The binder covers a mostly helical surface of the phage transcriptional regulator AlpA from Ktedonobacter, taking in a short loop and the helix near the end of the chain. It is a nanobody, numbered sequentially along its chain. Every structure and outcome here is computed, and none is measured.

Target sequence: MSKLKRKVAVVESVFLTVKDVADLFQVDRSTVYNWMYYAGLPSMRVGRRSRRFERSQIEAWAKSREG

Starting nanobody: DVQLQESGGGSVQAGGSLTLSCTASGLTSGIITMGWYRQAPGKERELIATIYSARLISYKDSVQGRFIITRDNTGDNTKSTVTLQMNRLKPEDTAVYYCNTADVTTREKTWGQGTRVTVSS

Modelled complex:
Amino acid sequence: MSKLKRKVAVVESVFLTVKDVADLFQVDRSTVYNWMYYAGLPSMRVGRRSRRFERSQIEAWAKSREG
Amino acid sequence: DVQLQESGGGSVQAGGSLTLSCTASGLTSGIITMGWYRQAPGKERELIATIYSARLISYKDSVQGRFIITRDNTGDNTKSTVTLQMNRLKPEDTAVYYCNTADVTTREKTWGQGTRVTVSS
Repeated sequence: MSKLKRKVAVVESVFLTVKDVADLFQVDRSTVYNWMYYAGLPSMRVGRRSRRFERSQIEAWAKSREG
Repeated sequence: DVQLQESGGGSVQAGGSLTLSCTASGLTSGIITMGWYRQAPGKERELIATIYSARLISYKDSVQGRFIITRDNTGDNTKSTVTLQMNRLKPEDTAVYYCNTADVTTREKTWGQGTRVTVSS
């Protein structure tokens, strides 16, 4: 259990959850889902229920949306 | 260091309009979002609007359609001014309004001092 928790923490420092992205961009989680579905925010599916985001991909995505 | 300067607060009757302004300087070349929060007496601070660019804006439901956030960057993106046009103001909008910046890469946030908005019935 403790080793698994530490491995999960290391993965989370590299990959972000929906909540992490919402916190970083200062938006609600619903906005992050709208970005995924309608604005091309890149994500990775983990199992059937989870989404993960690679930091460099979301940063490049945000840059592509500078007016 | 990032410095923020807020202005535009004051008192207005219900149904009126106010424009808040926030200028951030000392910004890095990273991805910087800017947001407006508010805190009413006895309540927690709440996020009401966020902007990265004209193509990436988000509003809280309670202000959607009444408030308009815009952003103008200058000086090779080291300086940014965000405005919040607040229309059809209600007494429930009475709060101290805070501007902030958030660096997406470093997670660093900088907060303004706050500007008071009072909406009288």

Each variant is made from the reference, the best design so far, and compared with it. Swap positions always belong to the binder.

We begin with Y to F at position 52, R to H at 55 and V to I at 104. Binder Y52 lies against target A62 and hydrogen-bonds to E66, binder R55 meets the like-charged target R65, and V104 rests on target L24 and F25. With these swaps, predicted binding weakens. I104 keeps valine's contacts, but F52 loses the hydrogen bond and H55 only grazes the target. Either loss could matter.

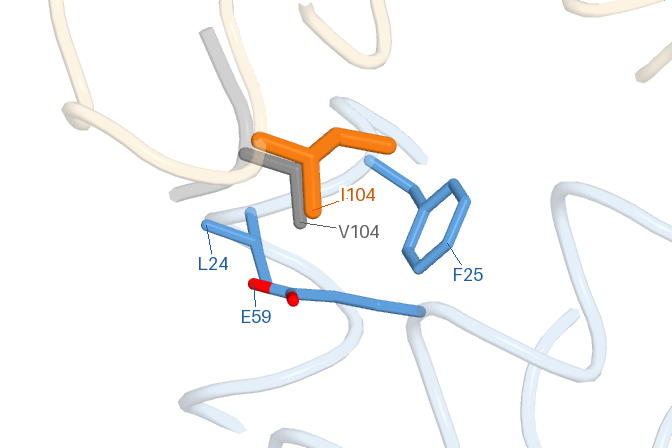
V to I at 104 beside target L24, F25 and E59, with the old side chain gray, the new one orange and target residues blue. In every panel, a dashed line is a polar contact in that particular model; the text counts only contacts that most of the models share.

Next come T to M at position 33, N to L at 100 and R to G at 107. Binder T33 touches target F25, both T33 and N100 hydrogen-bond to target Q26, and R107 touches target L24 near the positive target R55. Given these swaps, the model expects improved binding, and the variant becomes the reference. M33 sits on F25, L100 sits on Q26, and G107 removes the like-charge pairing. Nonpolar packing and reduced repulsion may both help, though we cannot separate them.

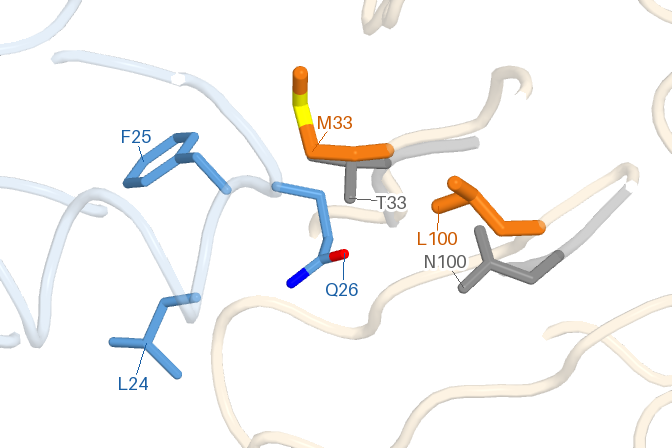
T to M at 33 and N to L at 100, with target L24, F25 and Q26.

Now take R to T at position 55, L to Y at 56 and T to V at 105. Binder R55 contacts target R65 and G67, L56 nestles among target W35, W61, A62 and R65, and T105 hydrogen-bonds to target R55 and E59. The predicted effect on affinity is strongly detrimental. No reliable bound arrangement emerges. Tyrosine may crowd the hollow around position 56, and valine lacks threonine's hydroxyl.

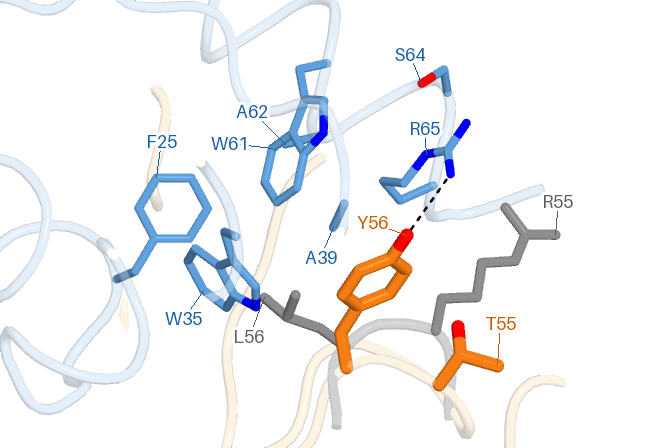
L to Y at 56 and R to T at 55, near target W35, W61, A62 and R65.

Consider R to N at position 55 alone, where arginine touches target R65 and G67. With this swap, predicted binding holds about steady, and the reference stands. Asparagine keeps the packing and the main-chain hydrogen bond to R65, suggesting that the positive charge is dispensable.

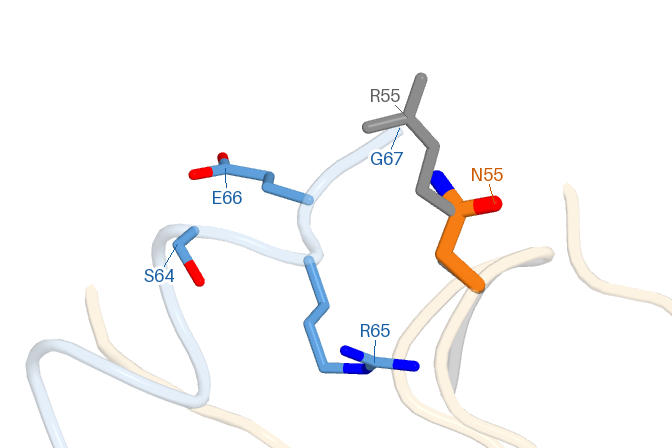
R to N at 55, beside target S64, R65, E66 and G67.

Another variant combines T to L at position 50, L to M at 56 and S to R at 58. Binder T50 hydrogen-bonds to the backbone of target Q26, L56 occupies its hollow, and S58 touches target V27 and hydrogen-bonds to target T31. Given these swaps, the model expects greatly diminished binding. It cannot place the binder with confidence. A lost hydroxyl at 50 and added bulk at 58 are both plausible causes.

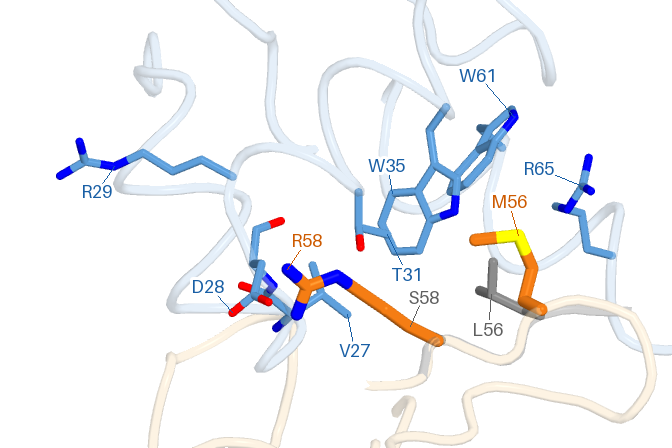
L to M at 56 and S to R at 58, laid onto the reference pose near target V27, T31, W35 and W61.

Take S to R at position 53, where serine hydrogen-bonds to the backbone of target R65 and touches E66. The predicted effect on affinity is sharply detrimental. Arginine loses that bond and merely brushes E66, despite their opposite charges. A small polar group probably fits better so close to the target backbone.

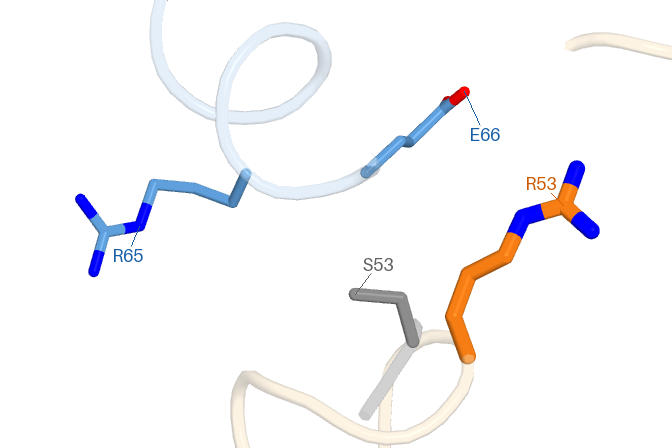
S to R at 53, with target R65 and E66.

Next is S to H at position 29, where serine now only skims target K63. With this swap, predicted binding is essentially unchanged, and we keep the reference. Histidine makes no lasting contact, so this position appears peripheral.

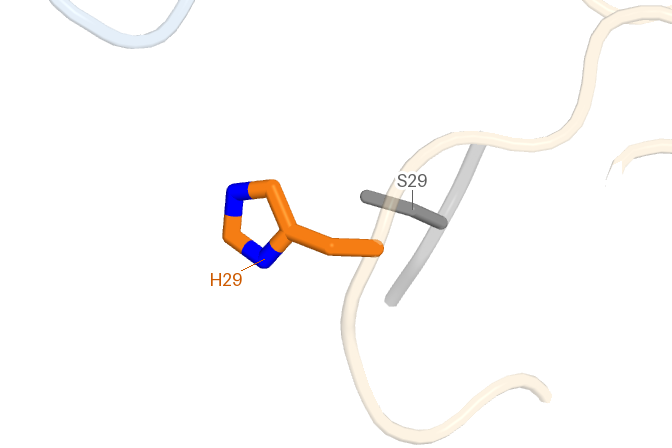
S to H at 29, with no target residue close enough to draw.

Now combine M to T at position 33, L to N at 100 and V to I at 104. The outgoing residues cover target F25, Q26, and L24 with F25, respectively. Given these swaps, the model expects much weaker binding. T33 and N100 regain their hydrogen bonds to Q26, while I104 keeps the same partners and binder K109 loses a salt bridge to target D23. Nonpolar packing may be worth more here than those hydrogen bonds, but isoleucine could also be responsible.

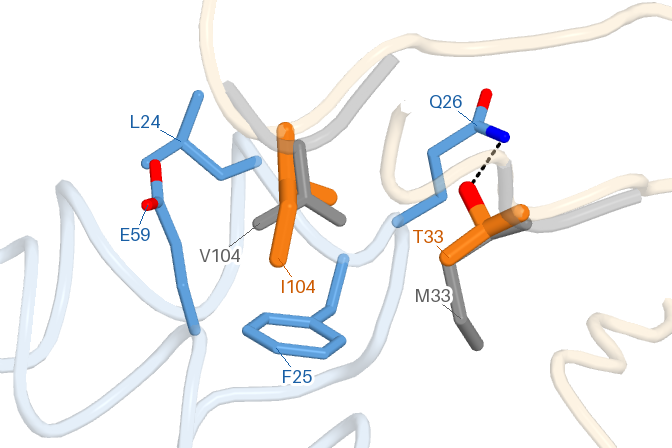
V to I at 104 and M to T at 33, near target L24, F25, Q26 and E59.

Consider I to N at position 31, Y to G at 52 and S to T at 58. Binder I31 lies against target E59, A62 and K63, Y52 against target E66, and S58 against target V27 and T31. The expected effect on affinity is severely detrimental. The binder finds no dependable placement, perhaps because two side chains covering the target helix are replaced at once.

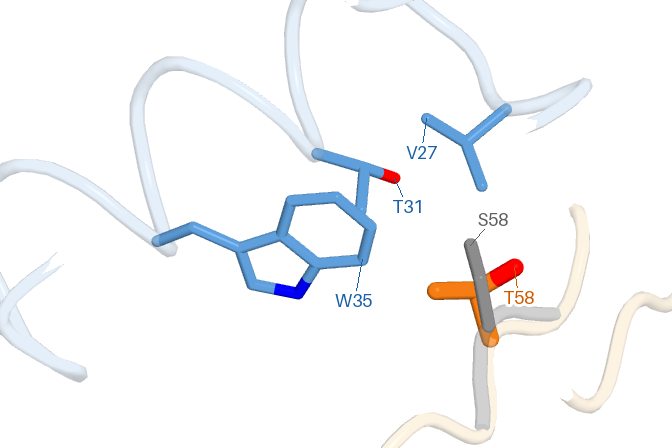
S to T at 58, laid onto the reference pose beside target V27, T31 and W35.

Take L to G at position 56, where leucine touches target W35, W61, A62 and R65. With this swap, predicted binding weakens drastically. No convincing complex forms. This single change suggests that leucine is an anchor, burying its nonpolar surface against the tryptophans, although glycine may also loosen the loop.

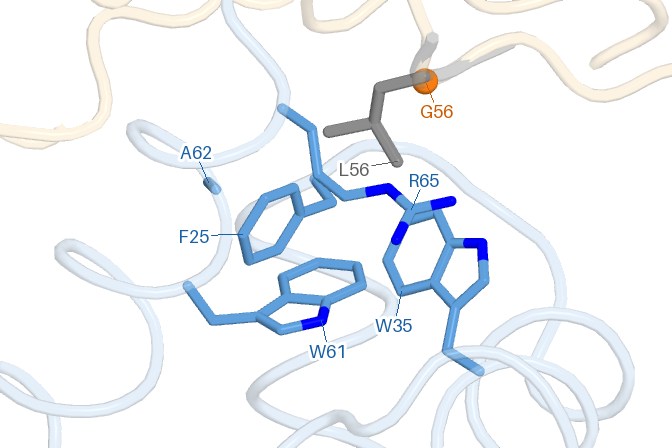
L to G at 56, laid onto the reference pose among target F25, W35, W61, A62 and R65.

Next comes L to F at position 100, where leucine rests on target Q26. Given this swap, the model expects roughly unaltered binding, so leucine stays. Phenylalanine also rests on Q26, and either nonpolar shape seems adequate.

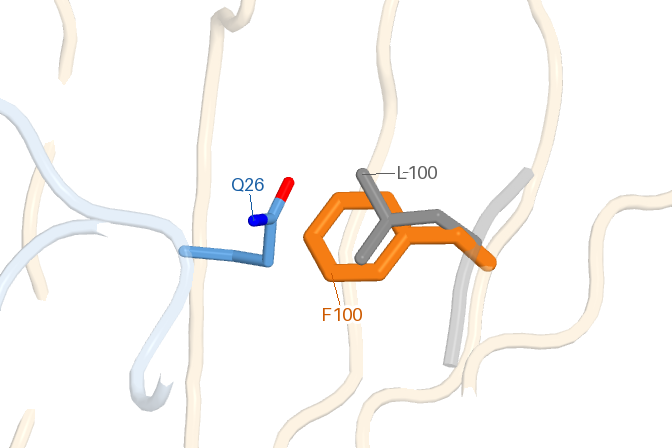
L to F at 100, with target Q26.

Now consider S to G at position 58, where serine touches target V27 and hydrogen-bonds to target T31. The predicted effect on affinity is beneficial, and this variant becomes the reference. Glycine itself hardly meets the target, but binder L47 gains contact with target D28 and Y52 recovers its hydrogen bond to target E66. Some contacts are lost, including the K109 salt bridge. Removing the side chain may let the surfaces settle together more favorably.

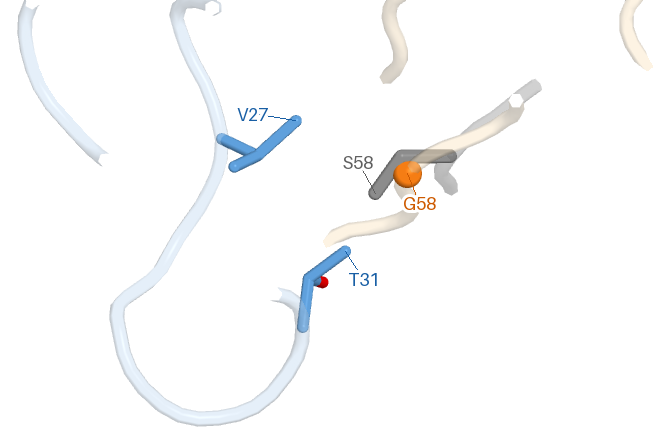
S to G at 58, beside target V27 and T31.

Take R to M at position 55, where arginine now hydrogen-bonds to target S64 and R65. With this swap, predicted binding stays about level, and arginine is retained. Methionine loses both bonds but still lies against R65, so packing seems sufficient.

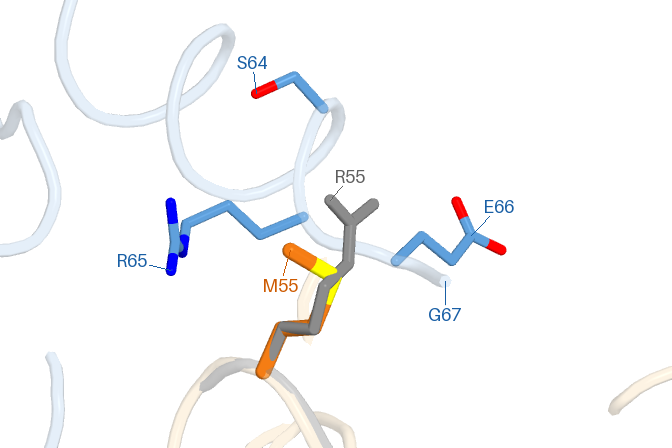
R to M at 55, near target S64, R65, E66 and G67.

Another variant has R to E at position 55, V to M at 104 and T to Q at 105. Binder R55 bonds to target S64 and R65, V104 covers target L24 and F25, and T105 bonds to target R55 and E59. Given these swaps, the model expects diminished binding. E55 touches R65 without a salt bridge, and M104 extends to target I58 and E59, but Q105 loses both hydrogen bonds. That loss may outweigh the added packing.

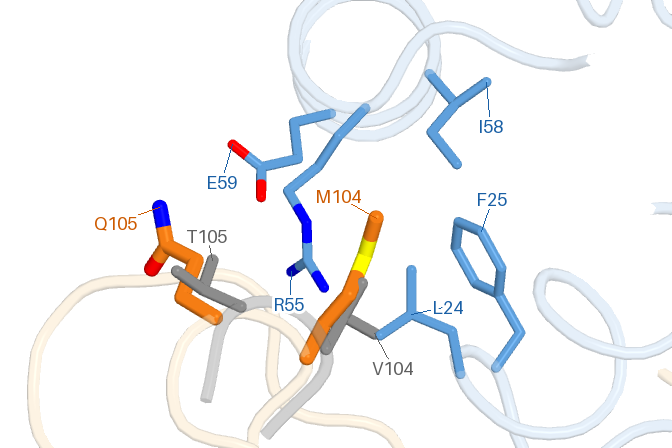
V to M at 104 and T to Q at 105, with target L24, F25, R55, I58 and E59.

Consider T to V at position 50, L to A at 56 and G to K at 58. Binder T50 bonds to the backbone of target Q26, L56 fills its hollow and now reaches target F25, and G58 skims target V27 and T31. The predicted effect on affinity is heavily detrimental. The model settles on no trustworthy pose. Losing a hydroxyl, shrinking the anchor and crowding position 58 could each contribute.

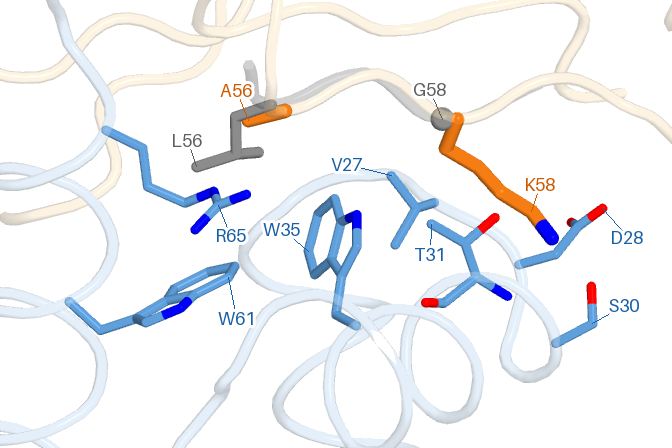
L to A at 56 and G to K at 58, laid onto the reference pose near target V27, T31, W35 and W61.

Now take M to T at position 33, R to G at 55 and V to I at 104. Binder M33 touches target F25, binder R55 contacts target S64 and R65, and V104 covers target L24 and F25 while its backbone bonds to target R55. With these swaps, predicted binding falls steeply. T33 still touches F25, but G55 leaves R65 and I104 loses the backbone bond. Isoleucine at 104 accompanies a decline whenever it appears, though it is never tested alone.

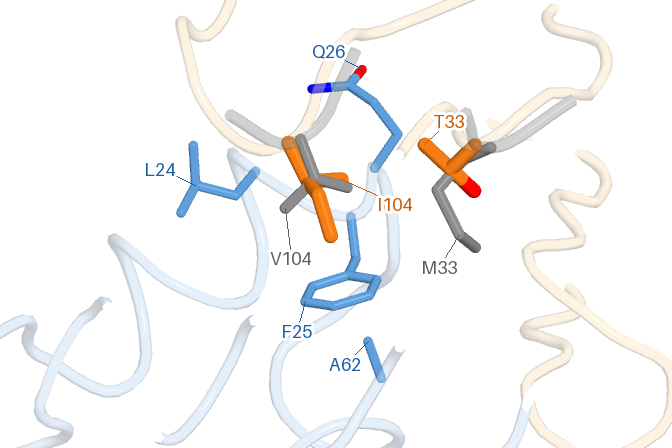
V to I at 104 and M to T at 33, near target L24, F25, Q26 and A62.

The best design overall carries T to M at 33, S to G at 58, N to L at 100 and R to G at 107. It is predicted to bind far better than the start, with a confidently modelled interface.

Final nanobody: DVQLQESGGGSVQAGGSLTLSCTASGLTSGIIMMGWYRQAPGKERELIATIYSARLIGYKDSVQGRFIITRDNTGDNTKSTVTLQMNRLKPEDTAVYYCLTADVTTGEKTWGQGTRVTVSS

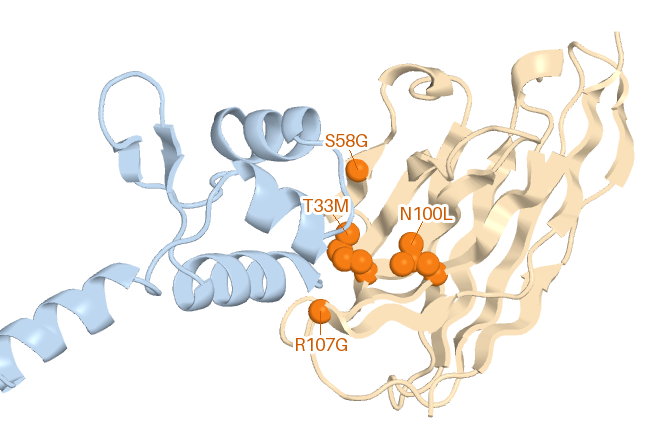
The final complex, with the target pale blue, the binder pale orange and side chains that differ from the start as orange spheres.

What does this target want? The predictions favor leucine at binder position 56 against target W35 and W61, serine at 53 against the target R65 backbone, and glycine at 58. From combined swaps, they more tentatively favor methionine at 33 and leucine or phenylalanine at 100 over target F25 and Q26, with glycine replacing the positive charge at 107. The same caution applies to keeping nonpolar I31 and V104 and the hydrogen-bonding T50, Y52 and T105. Position 55 accepts arginine, asparagine or methionine, all of which touch target R65, and 29 tolerates histidine. The changes to avoid are emptying the hollow at 56, putting arginine at 53 and, probably, adding bulk at 58 or 104.